Q: The target is a carrier domain-containing protein from Pseudomonadota, possibly a single domain of it: MQHLEAVRNILGDVLNLGERKHTLTASSVLLGNIPELDSMAVVNVITALEEYFDFSVDDDEISAQTFETLGSLALFVEHKLSH

The starting nanobody, numbered sequentially along its chain, is: EVQLVESGGGLVQPGGSLRLSCAASGRTSRLAVLAWFRQAPGQEREFVAGILPILSNPLYADSVRGRFTNSRDNSKNTLYLQMNSLRAEDTAVYYCAARLRRYITEESLRTDYDYWGQGTLVTVSS

Here is the predicted structure of the unmutated complex.
């Protein structure tokens, strides 16, 4: 999973997780499991991903499944970059 | 470029209800927040309610929580504000506003918007 580490770092930075970001694996649940990940934080994570990877995300491309796990978010990024 | 057009304002008795609509058009696919603000005579414009289009999460000012419901019709790009249990202090011009995607804080959610509608007057009077 090519972008997992970059996505983990972005989550850690946006959510101010500090060392807790290192506990996140591809199977780690995000929405509903990380209290810092509220509705504004989701927008801020998307904004950070757009800036880091230099792509644009429309709001209809994002669903709860996108933010289900670290792995699902990384796969979303991989998909955006391959198209 | 986003255009916002409000409708649904009017005169209503205390305790009554009113539904406002905001039609959004133009480049609306990357908005961070769609919101309602209001301004009473001699007062500053204040945040009332918002919705974040990503995951469709509503947000409310404390003064209206439980009385107002913010919702969105994705197929028509329309934002609604259902106002129940209206009080005289709800009298104001209500504005629809939109914010482009950028980093959001509690402060910027209340103050930092890029596009505004013309406003619709709501009067709550006996």
């Amino acid at each position: 999973m090519q972008h997992l580490e970059a996505v983990r770092n972005i989550l850690g930075d946006v959510l101010n997780l500090g060392e807790r970001k290192h506990t996140l694996t591809a199977s780690s649940v995000l929405l509903g499991n990380i209290p810092e990940l509220d509705s504004m934080a989701v927008v801020n994570v998307i904004t950070a991903l757009e800036e880091y990877f230099d792509f644009s995300v429309d709001d209809d491309e994002i669903s709860a499944q996108t933010f289900e796990t670290l792995g699902s978010l990384a796969l979303f990024v991989e998909h955006k970059l391959s198209h | 470029e986003v255009q916002l057009v409000e409708s649904g304002g009017g005169l209503v008795q205390p305790g009554g209800s009113l539904r406002l609509s905001c039609a959004a058009s133009g480049r609306t696919s990357r908005l961070a927040v769609l919101a309602w603000f209001r301004q009473a005579p001699g007062q500053e414009r204040e945040f009332v309610a918002g919705i974040l289009p990503i995951l469709s999460n509503p947000l409310y000012a404390d003064s209206v929580r439980g009385r107002f419901t913010n919702s969105r019709d994705n197929s028509k790009n329309t934002l609604y504000l259902q106002m129940n249990s209206l009080r005289a202090e709800d009298t104001a011009v209500y504005y629809c506003a939109a914010r482009l995607r950028r980093y959001i804080t509690e402060e910027s959610l209340r103050t930092d918007y890029d596009y505004w509608g013309q406003g619709t007057l709501v009067t709550v009077s006996s």

A: All structures and binding effects here are computed, and none of these binders has been made or tested.

Q: With Leu55His, would the binder be predicted to hold the target more firmly?

A: No, less firmly. Leu55, in the binder's CDR2, rests against the target's Val42 and Ser63, while histidine keeps only Val42. A flat, polar ring probably fits this spot less well than leucine. The starting design remains the template, the best design so far, on which the next mutations are made.

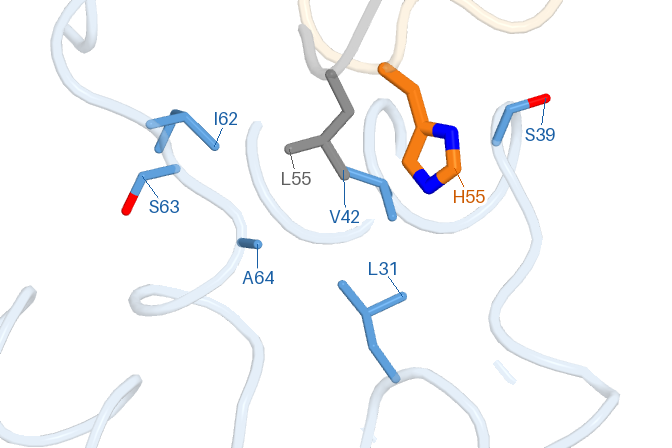
Leu55His, with the old side chain in gray, the new one in orange and target residues, including Val42 and Ser63, in blue. Each close-up shows one of several predicted models, with close polar atoms joined by dashes; the text goes by what most predictions agree on, which may be fewer bonds.

Q: Is Pro53Leu+Leu55Gly tolerated without loss of predicted affinity?

A: No, affinity is lost, and the template stands. Glycine has no side chain to replace leucine's contacts with the target's Val42 and Ser63. Nearby in CDR2, Leu53 only grazes the target's Asp59, against which proline sat snugly. This design cannot separate the two effects.

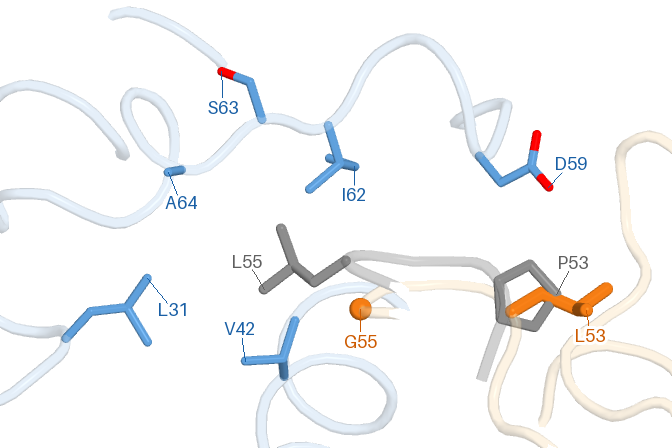
Pro53Leu+Leu55Gly near the target's Val42, Asp59 and Ser63.

Q: Does Ser29Val tend to improve or spoil modelled binding?

A: It tends to spoil it, so serine stays. Ser29, in CDR1, lies against the target's Asp58 and makes a backbone hydrogen bond with its Asp59. Valine keeps neither, and the binder's Arg30 loses its salt bridge to the target's Glu50. Valine may shift the loop unfavorably.

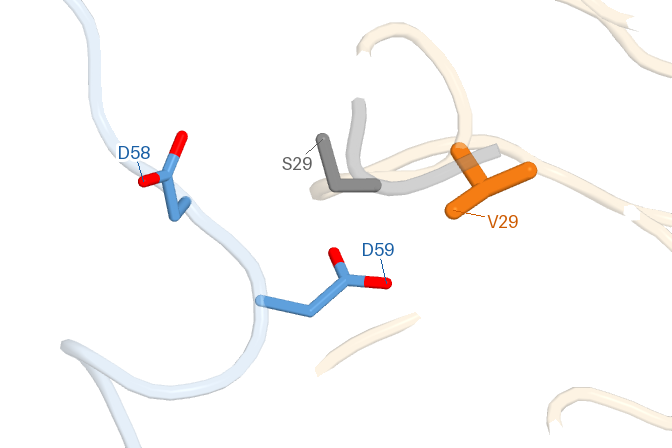
Ser29Val beside the target's Asp58 and Asp59.

Q: What happens to binding when the binder carries Arg30His+Ile104Ala?

A: It is predicted to deteriorate sharply, and both mutations are dropped. In the template, Arg30 pairs with the target's Glu50, while Ile104 in CDR3 covers the target's Met40 and Val43. Histidine is shorter and mostly uncharged, and alanine offers little hydrophobic surface. The mutant's placement is too uncertain to say which contacts survive.

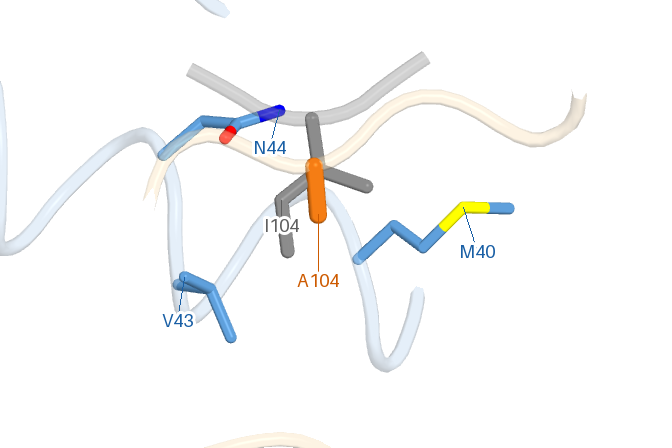
Ile104Ala with the target's Met40, Val43 and Asn44.

Q: Characterise the predicted outcome of Arg30Tyr+Pro53Ser.

A: Impaired binding, leaving the template unchanged. Tyrosine gives up the salt bridge to the target's Glu50 and merely brushes its Asp58, while Ser53 scarcely reaches its Asp59. Removing a positive charge beside this acidic surface is plausibly costly, though the serine may contribute.

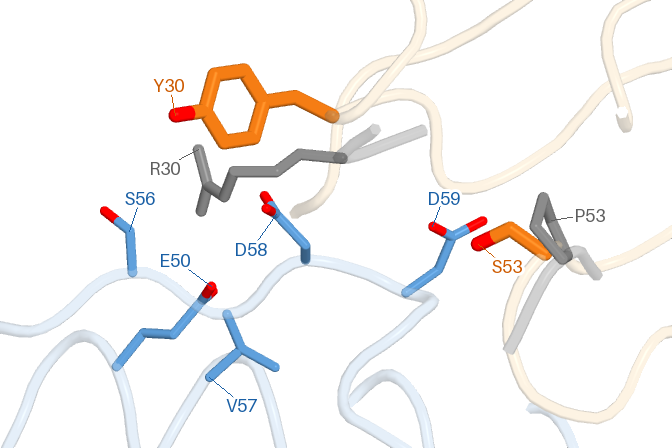
Arg30Tyr+Pro53Ser near the target's Glu50, Asp58 and Asp59.

Q: Would Pro53Leu alone be expected to give a firmer hold?

A: Yes, firmer, and this becomes the template. Leucine sits against the target's Asp59 as proline did, while the binder's Ser29 loses its backbone hydrogen bond there, so the contacts do not explain the gain. Releasing proline's backbone constraint may help CDR2 settle. The result also points to glycine as the liability in Pro53Leu+Leu55Gly.

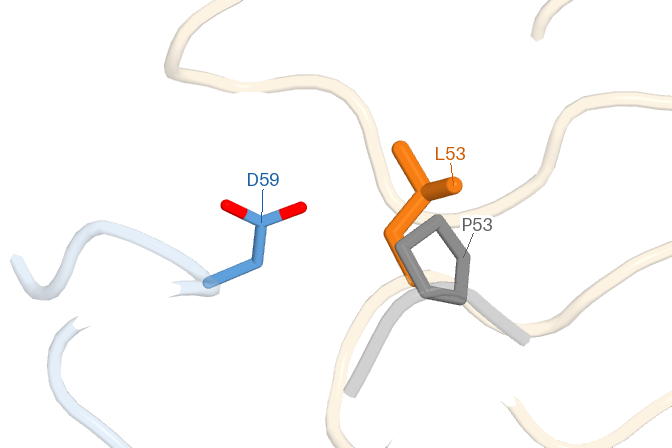
Pro53Leu beside the target's Asp59.

Q: Is Leu55Trp+Tyr103Phe tolerated without loss of computed affinity?

A: No, affinity falls, and neither is kept. Leu55 now spans the target's Val42, Ile62 and Ser63. Tryptophan keeps Val42 but otherwise lies toward Leu31 and Ser39, and the binder's Leu53 and Ile54 come off the target's Asp59. Phe103, in CDR3, preserves tyrosine's contact with the target's Asn44. The bulky tryptophan seems the likelier cause, although it is not isolated.

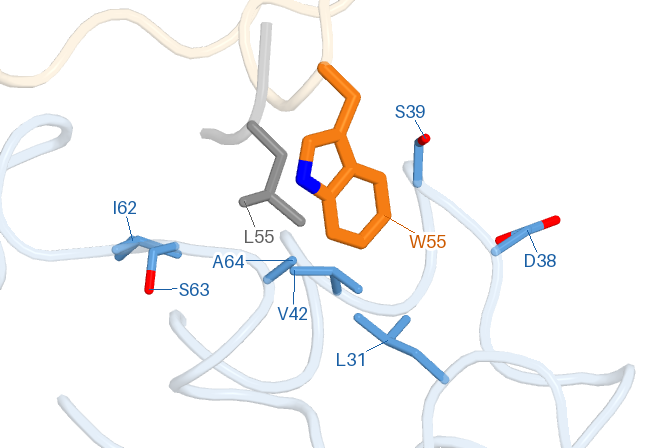
Leu55Trp among the target's Leu31, Ser39, Val42, Ile62 and Ser63.

Q: Does Asn57Tyr+Arg101Tyr improve or spoil predicted binding?

A: It spoils it badly, so the template holds. Arg101, in CDR3, forms a salt bridge with the target's Glu50 and a hydrogen bond to the backbone of its Val57. Tyrosine trades both for packing against the target's Val43 and Ile46. In CDR2, Tyr57 touches the target's Ser39 as asparagine did, which casts more suspicion on the loss of arginine.

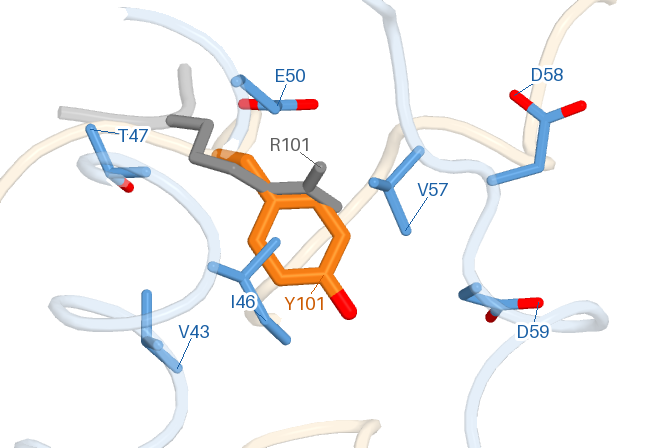
Arg101Tyr with the target's Val43, Ile46, Glu50 and Val57.

Q: What happens to binding with Ile54Met+Ile104Thr?

A: It is expected to weaken, and both isoleucines stay. Met54, in CDR2, reaches the same target residues as isoleucine: Val43, Ile46, Asp59 and Ile62. Thr104 keeps the backbone hydrogen bond to the target's Asn44 and the contact with Met40, but loses Val43. A smaller, more polar side chain may suit that hydrophobic patch poorly, though methionine could share the blame.

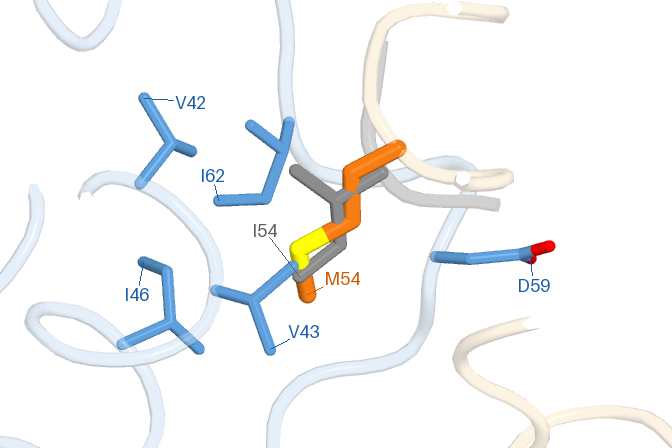
Ile54Met with the target's Val43, Ile46, Asp59 and Ile62.

Q: Characterise the modelled outcome of Leu52Asp.

A: Severely impaired binding, so leucine is retained. Leu52, in CDR2, lies over the target's Ser39 and Met40. Aspartate gains a hydrogen bond to Ser39 but loses Met40, and the binder's Leu53 and Ile54 part from the target's Asp59. The new bond probably cannot repay the lost packing and the cost of putting a charge by a hydrophobic surface.

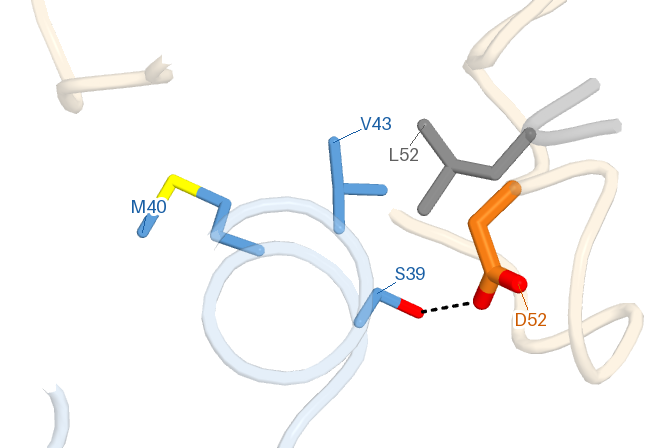
Leu52Asp with the target's Ser39, Met40 and Val43.

Q: With Ser29Arg, would the binder be predicted to grip more firmly?

A: No, about as firmly as before, and the template keeps serine. Ser29 now only skims the target's Asp58, whereas arginine settles against it and forms a salt bridge. That pair may be exposed enough for water to compete, leaving little net benefit.

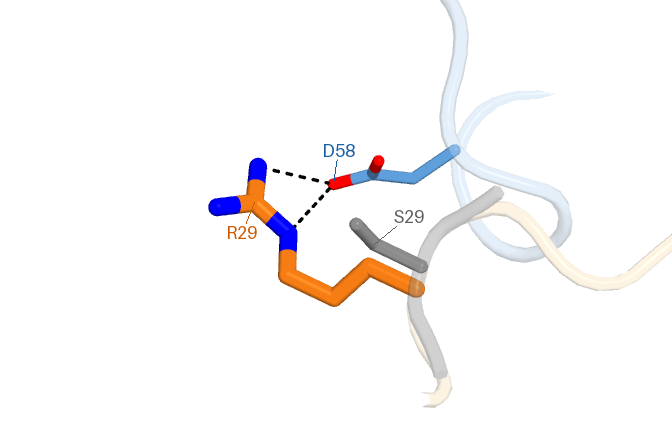
Ser29Arg beside the target's Asp58.

Q: Is Arg99Leu+Leu109Ile tolerated without loss of predicted affinity?

A: Yes, and affinity even improves, making this the template. Both positions are in CDR3. Residue 99 has no lasting target contact before or after, but Ile109 rests on the target's Met40, which leucine hardly reached. The binder's Tyr103 also gains contacts with the target's Thr47 and Ala48. The loop may sit better, though neither mutation can be credited alone.

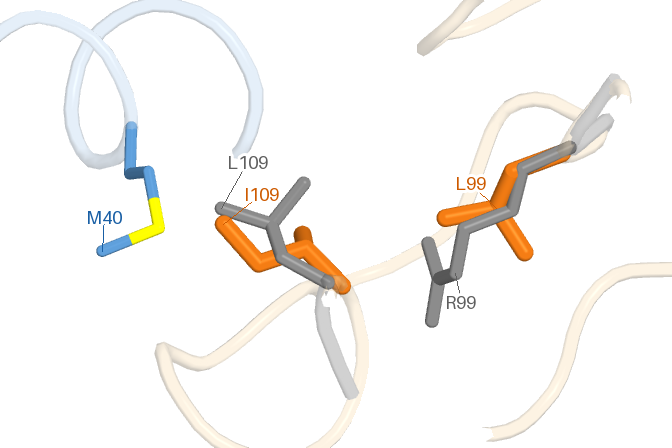
Arg99Leu+Leu109Ile, shown with the target's Met40.

Q: Does Leu55Met tend to improve or spoil computed binding?

A: It tends to spoil it, and leucine stays. Methionine keeps the target's Ile62 and Ser63 and reaches Ala64, but lets go of Val42. Hydrophobicity alone seems insufficient: leucine's forked tip apparently bridges the helix bearing Val42 and the loop bearing Ser63, which no replacement so far manages.

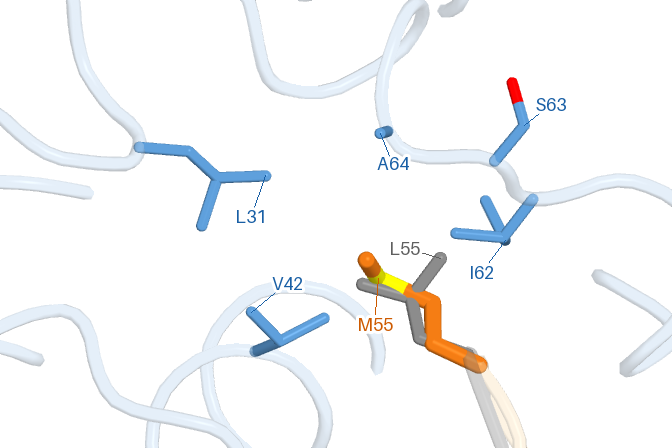
Leu55Met with the target's Val42, Ile62, Ser63 and Ala64.

Q: What happens to binding when the binder carries Ser29Tyr+Ile109Val?

A: It is predicted to improve, and both mutations enter the template. Tyr29 has less contact with the target's Asp58 than serine does in the preceding template, and Val109 stays on the target's Met40. The binder's Leu59, in CDR2, now meets Met40 too. That added packing may help, but the contacts do not show which mutation is responsible.

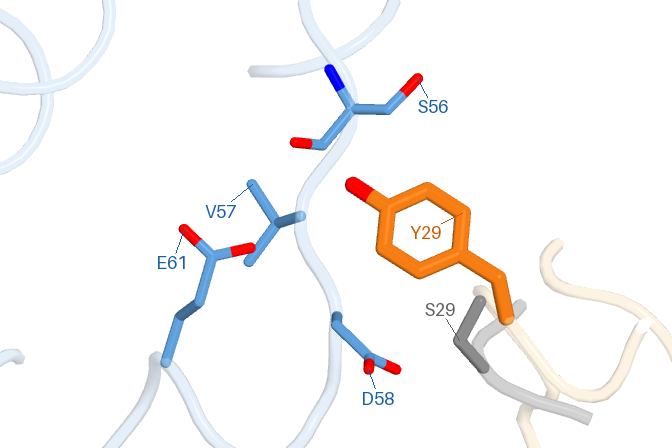
Ser29Tyr near the target's Ser56, Val57, Asp58 and Glu61.

Q: Characterise the predicted outcome of Arg101Tyr alone.

A: Greatly impaired binding, so arginine stays. Tyrosine again lies on the target's Val43 and Ile46, sacrificing the salt bridge to Glu50 and the hydrogen bond to Val57. The binder's Leu55 also slips off the target's Val42 and Ile62. This mutation is enough for a large loss without Asn57Tyr, suggesting that arginine's polar contacts anchor the interface.

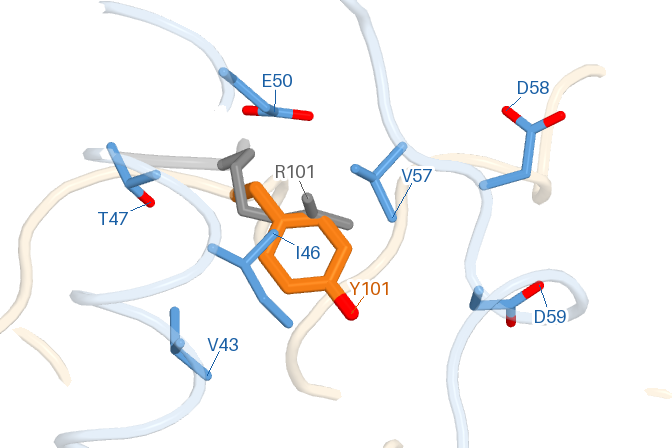
Arg101Tyr among the target's Val43, Ile46, Glu50 and Val57.

Q: Would Tyr29Ile+Leu52Val be expected to hold the target more firmly?

A: No, far less firmly, and the template is unchanged. Ile29 makes fuller contact with the target's Asp58 than tyrosine does, but the shorter Val52 touches only the target's Ser39 and misses Met40. That echoes Leu52Asp, although isoleucine may also hurt, since the similarly branched valine did at position 29.

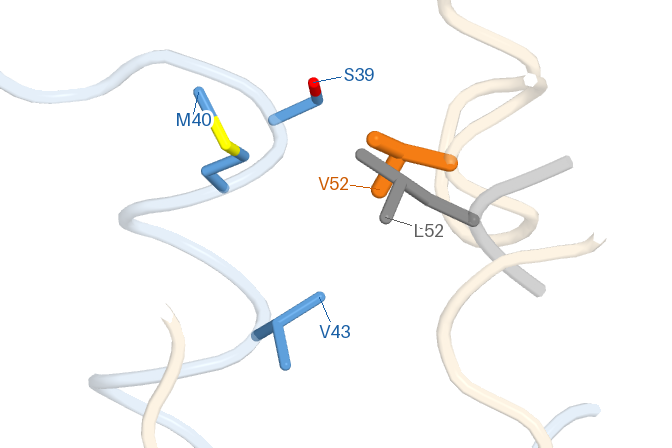
Leu52Val with the target's Ser39, Met40 and Val43.

Q: Is Leu52Ile+Tyr103Gly tolerated without loss of modelled affinity?

A: No, much affinity is lost, and neither is kept. Ile52 preserves the contacts with the target's Ser39 and Met40. Tyr103 by now lies along the target's Asn44, Thr47, Ala48 and Glu51, hydrogen bonding to the last, while glycine only grazes Asn44. Removing the ring is the likelier cause, though isoleucine is not cleared.

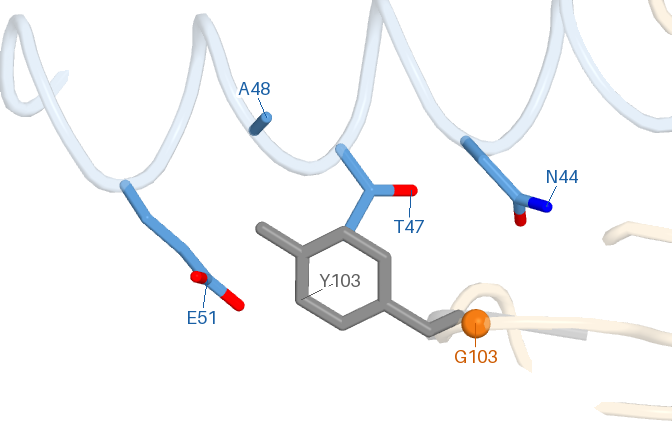
Tyr103Gly with the target's Asn44, Thr47, Ala48 and Glu51.

Q: Does Leu55Ile+Ile104Val improve or spoil predicted binding?

A: It spoils it greatly, so the template stands. Ile55 keeps the target's Val42 but exchanges Ile62 and Ser63 for Ser39. Val104 retains isoleucine's contacts with the target's Met40, Val43 and Asn44. Branching nearer the backbone may stop residue 55 from bridging helix and loop, though the smaller valine could add to the loss.

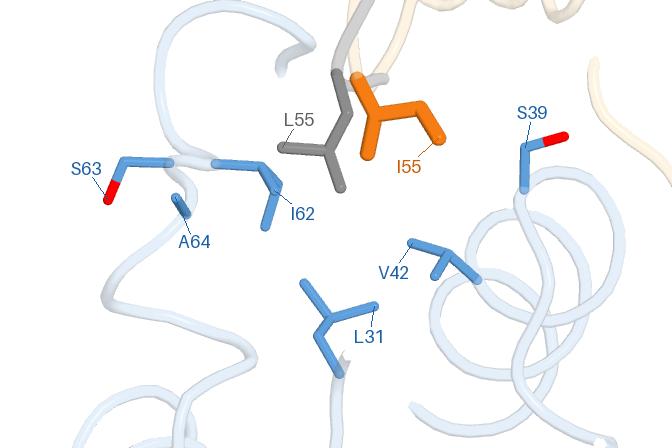
Leu55Ile with the target's Ser39, Val42, Ile62 and Ser63.

Q: Which design is best overall?

A: The one carrying Ser29Tyr+Pro53Leu+Arg99Leu+Leu109Val. It is predicted to bind far better than the starting nanobody, with a confidently modelled interface.

Its sequence is: EVQLVESGGGLVQPGGSLRLSCAASGRTYRLAVLAWFRQAPGQEREFVAGILLILSNPLYADSVRGRFTNSRDNSKNTLYLQMNSLRAEDTAVYYCAALLRRYITEESVRTDYDYWGQGTLVTVSS

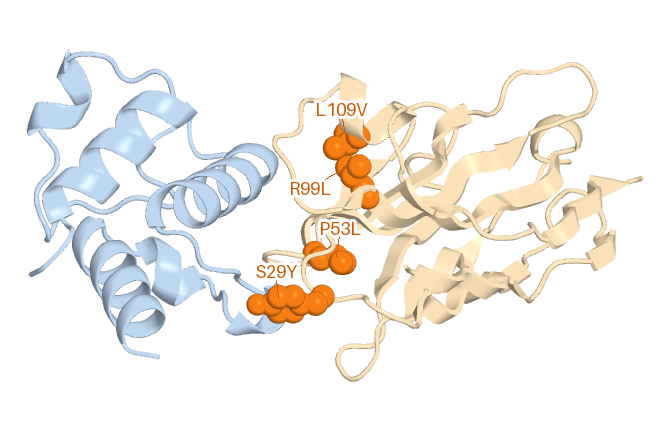
The final complex, with the target in pale blue, the binder in pale orange and side chains that differ from the start as orange spheres.

Q: What does this target want from a binder?

A: The predictions favor closely fitted hydrophobic side chains over the target's Met40, Val42, Val43, Ile46 and Ile62. The binder's Leu52, Ile54, Leu55 and Ile104 supply them, with Leu59 and Val109 also meeting Met40. Shape seems especially important at binder position 55, where every design replacing leucine fares worse.

They also favor positive charge at the target's acidic residues. The binder's Arg101 and Arg30 pair with the target's Glu50, and framework Arg72 with its Asp59. The evidence is strongest for Arg101, since Arg30 changes only alongside other mutations and Arg72 never changes. At binder position 103, tyrosine offers a ring to lie along the target's helix and a hydroxyl suited to its Glu51. Leucine is preferred to proline at binder position 53, for reasons the contacts leave open.

The predictions argue against putting a negative charge at binder position 52 or trading Arg101 for aromatic packing and, less directly, against shrinking residues 52, 103 or 104. A new polar contact is no guarantee of progress: the salt bridge from Arg29 brings no clear predicted gain, and the hydrogen bond from Asp52 accompanies a large predicted loss.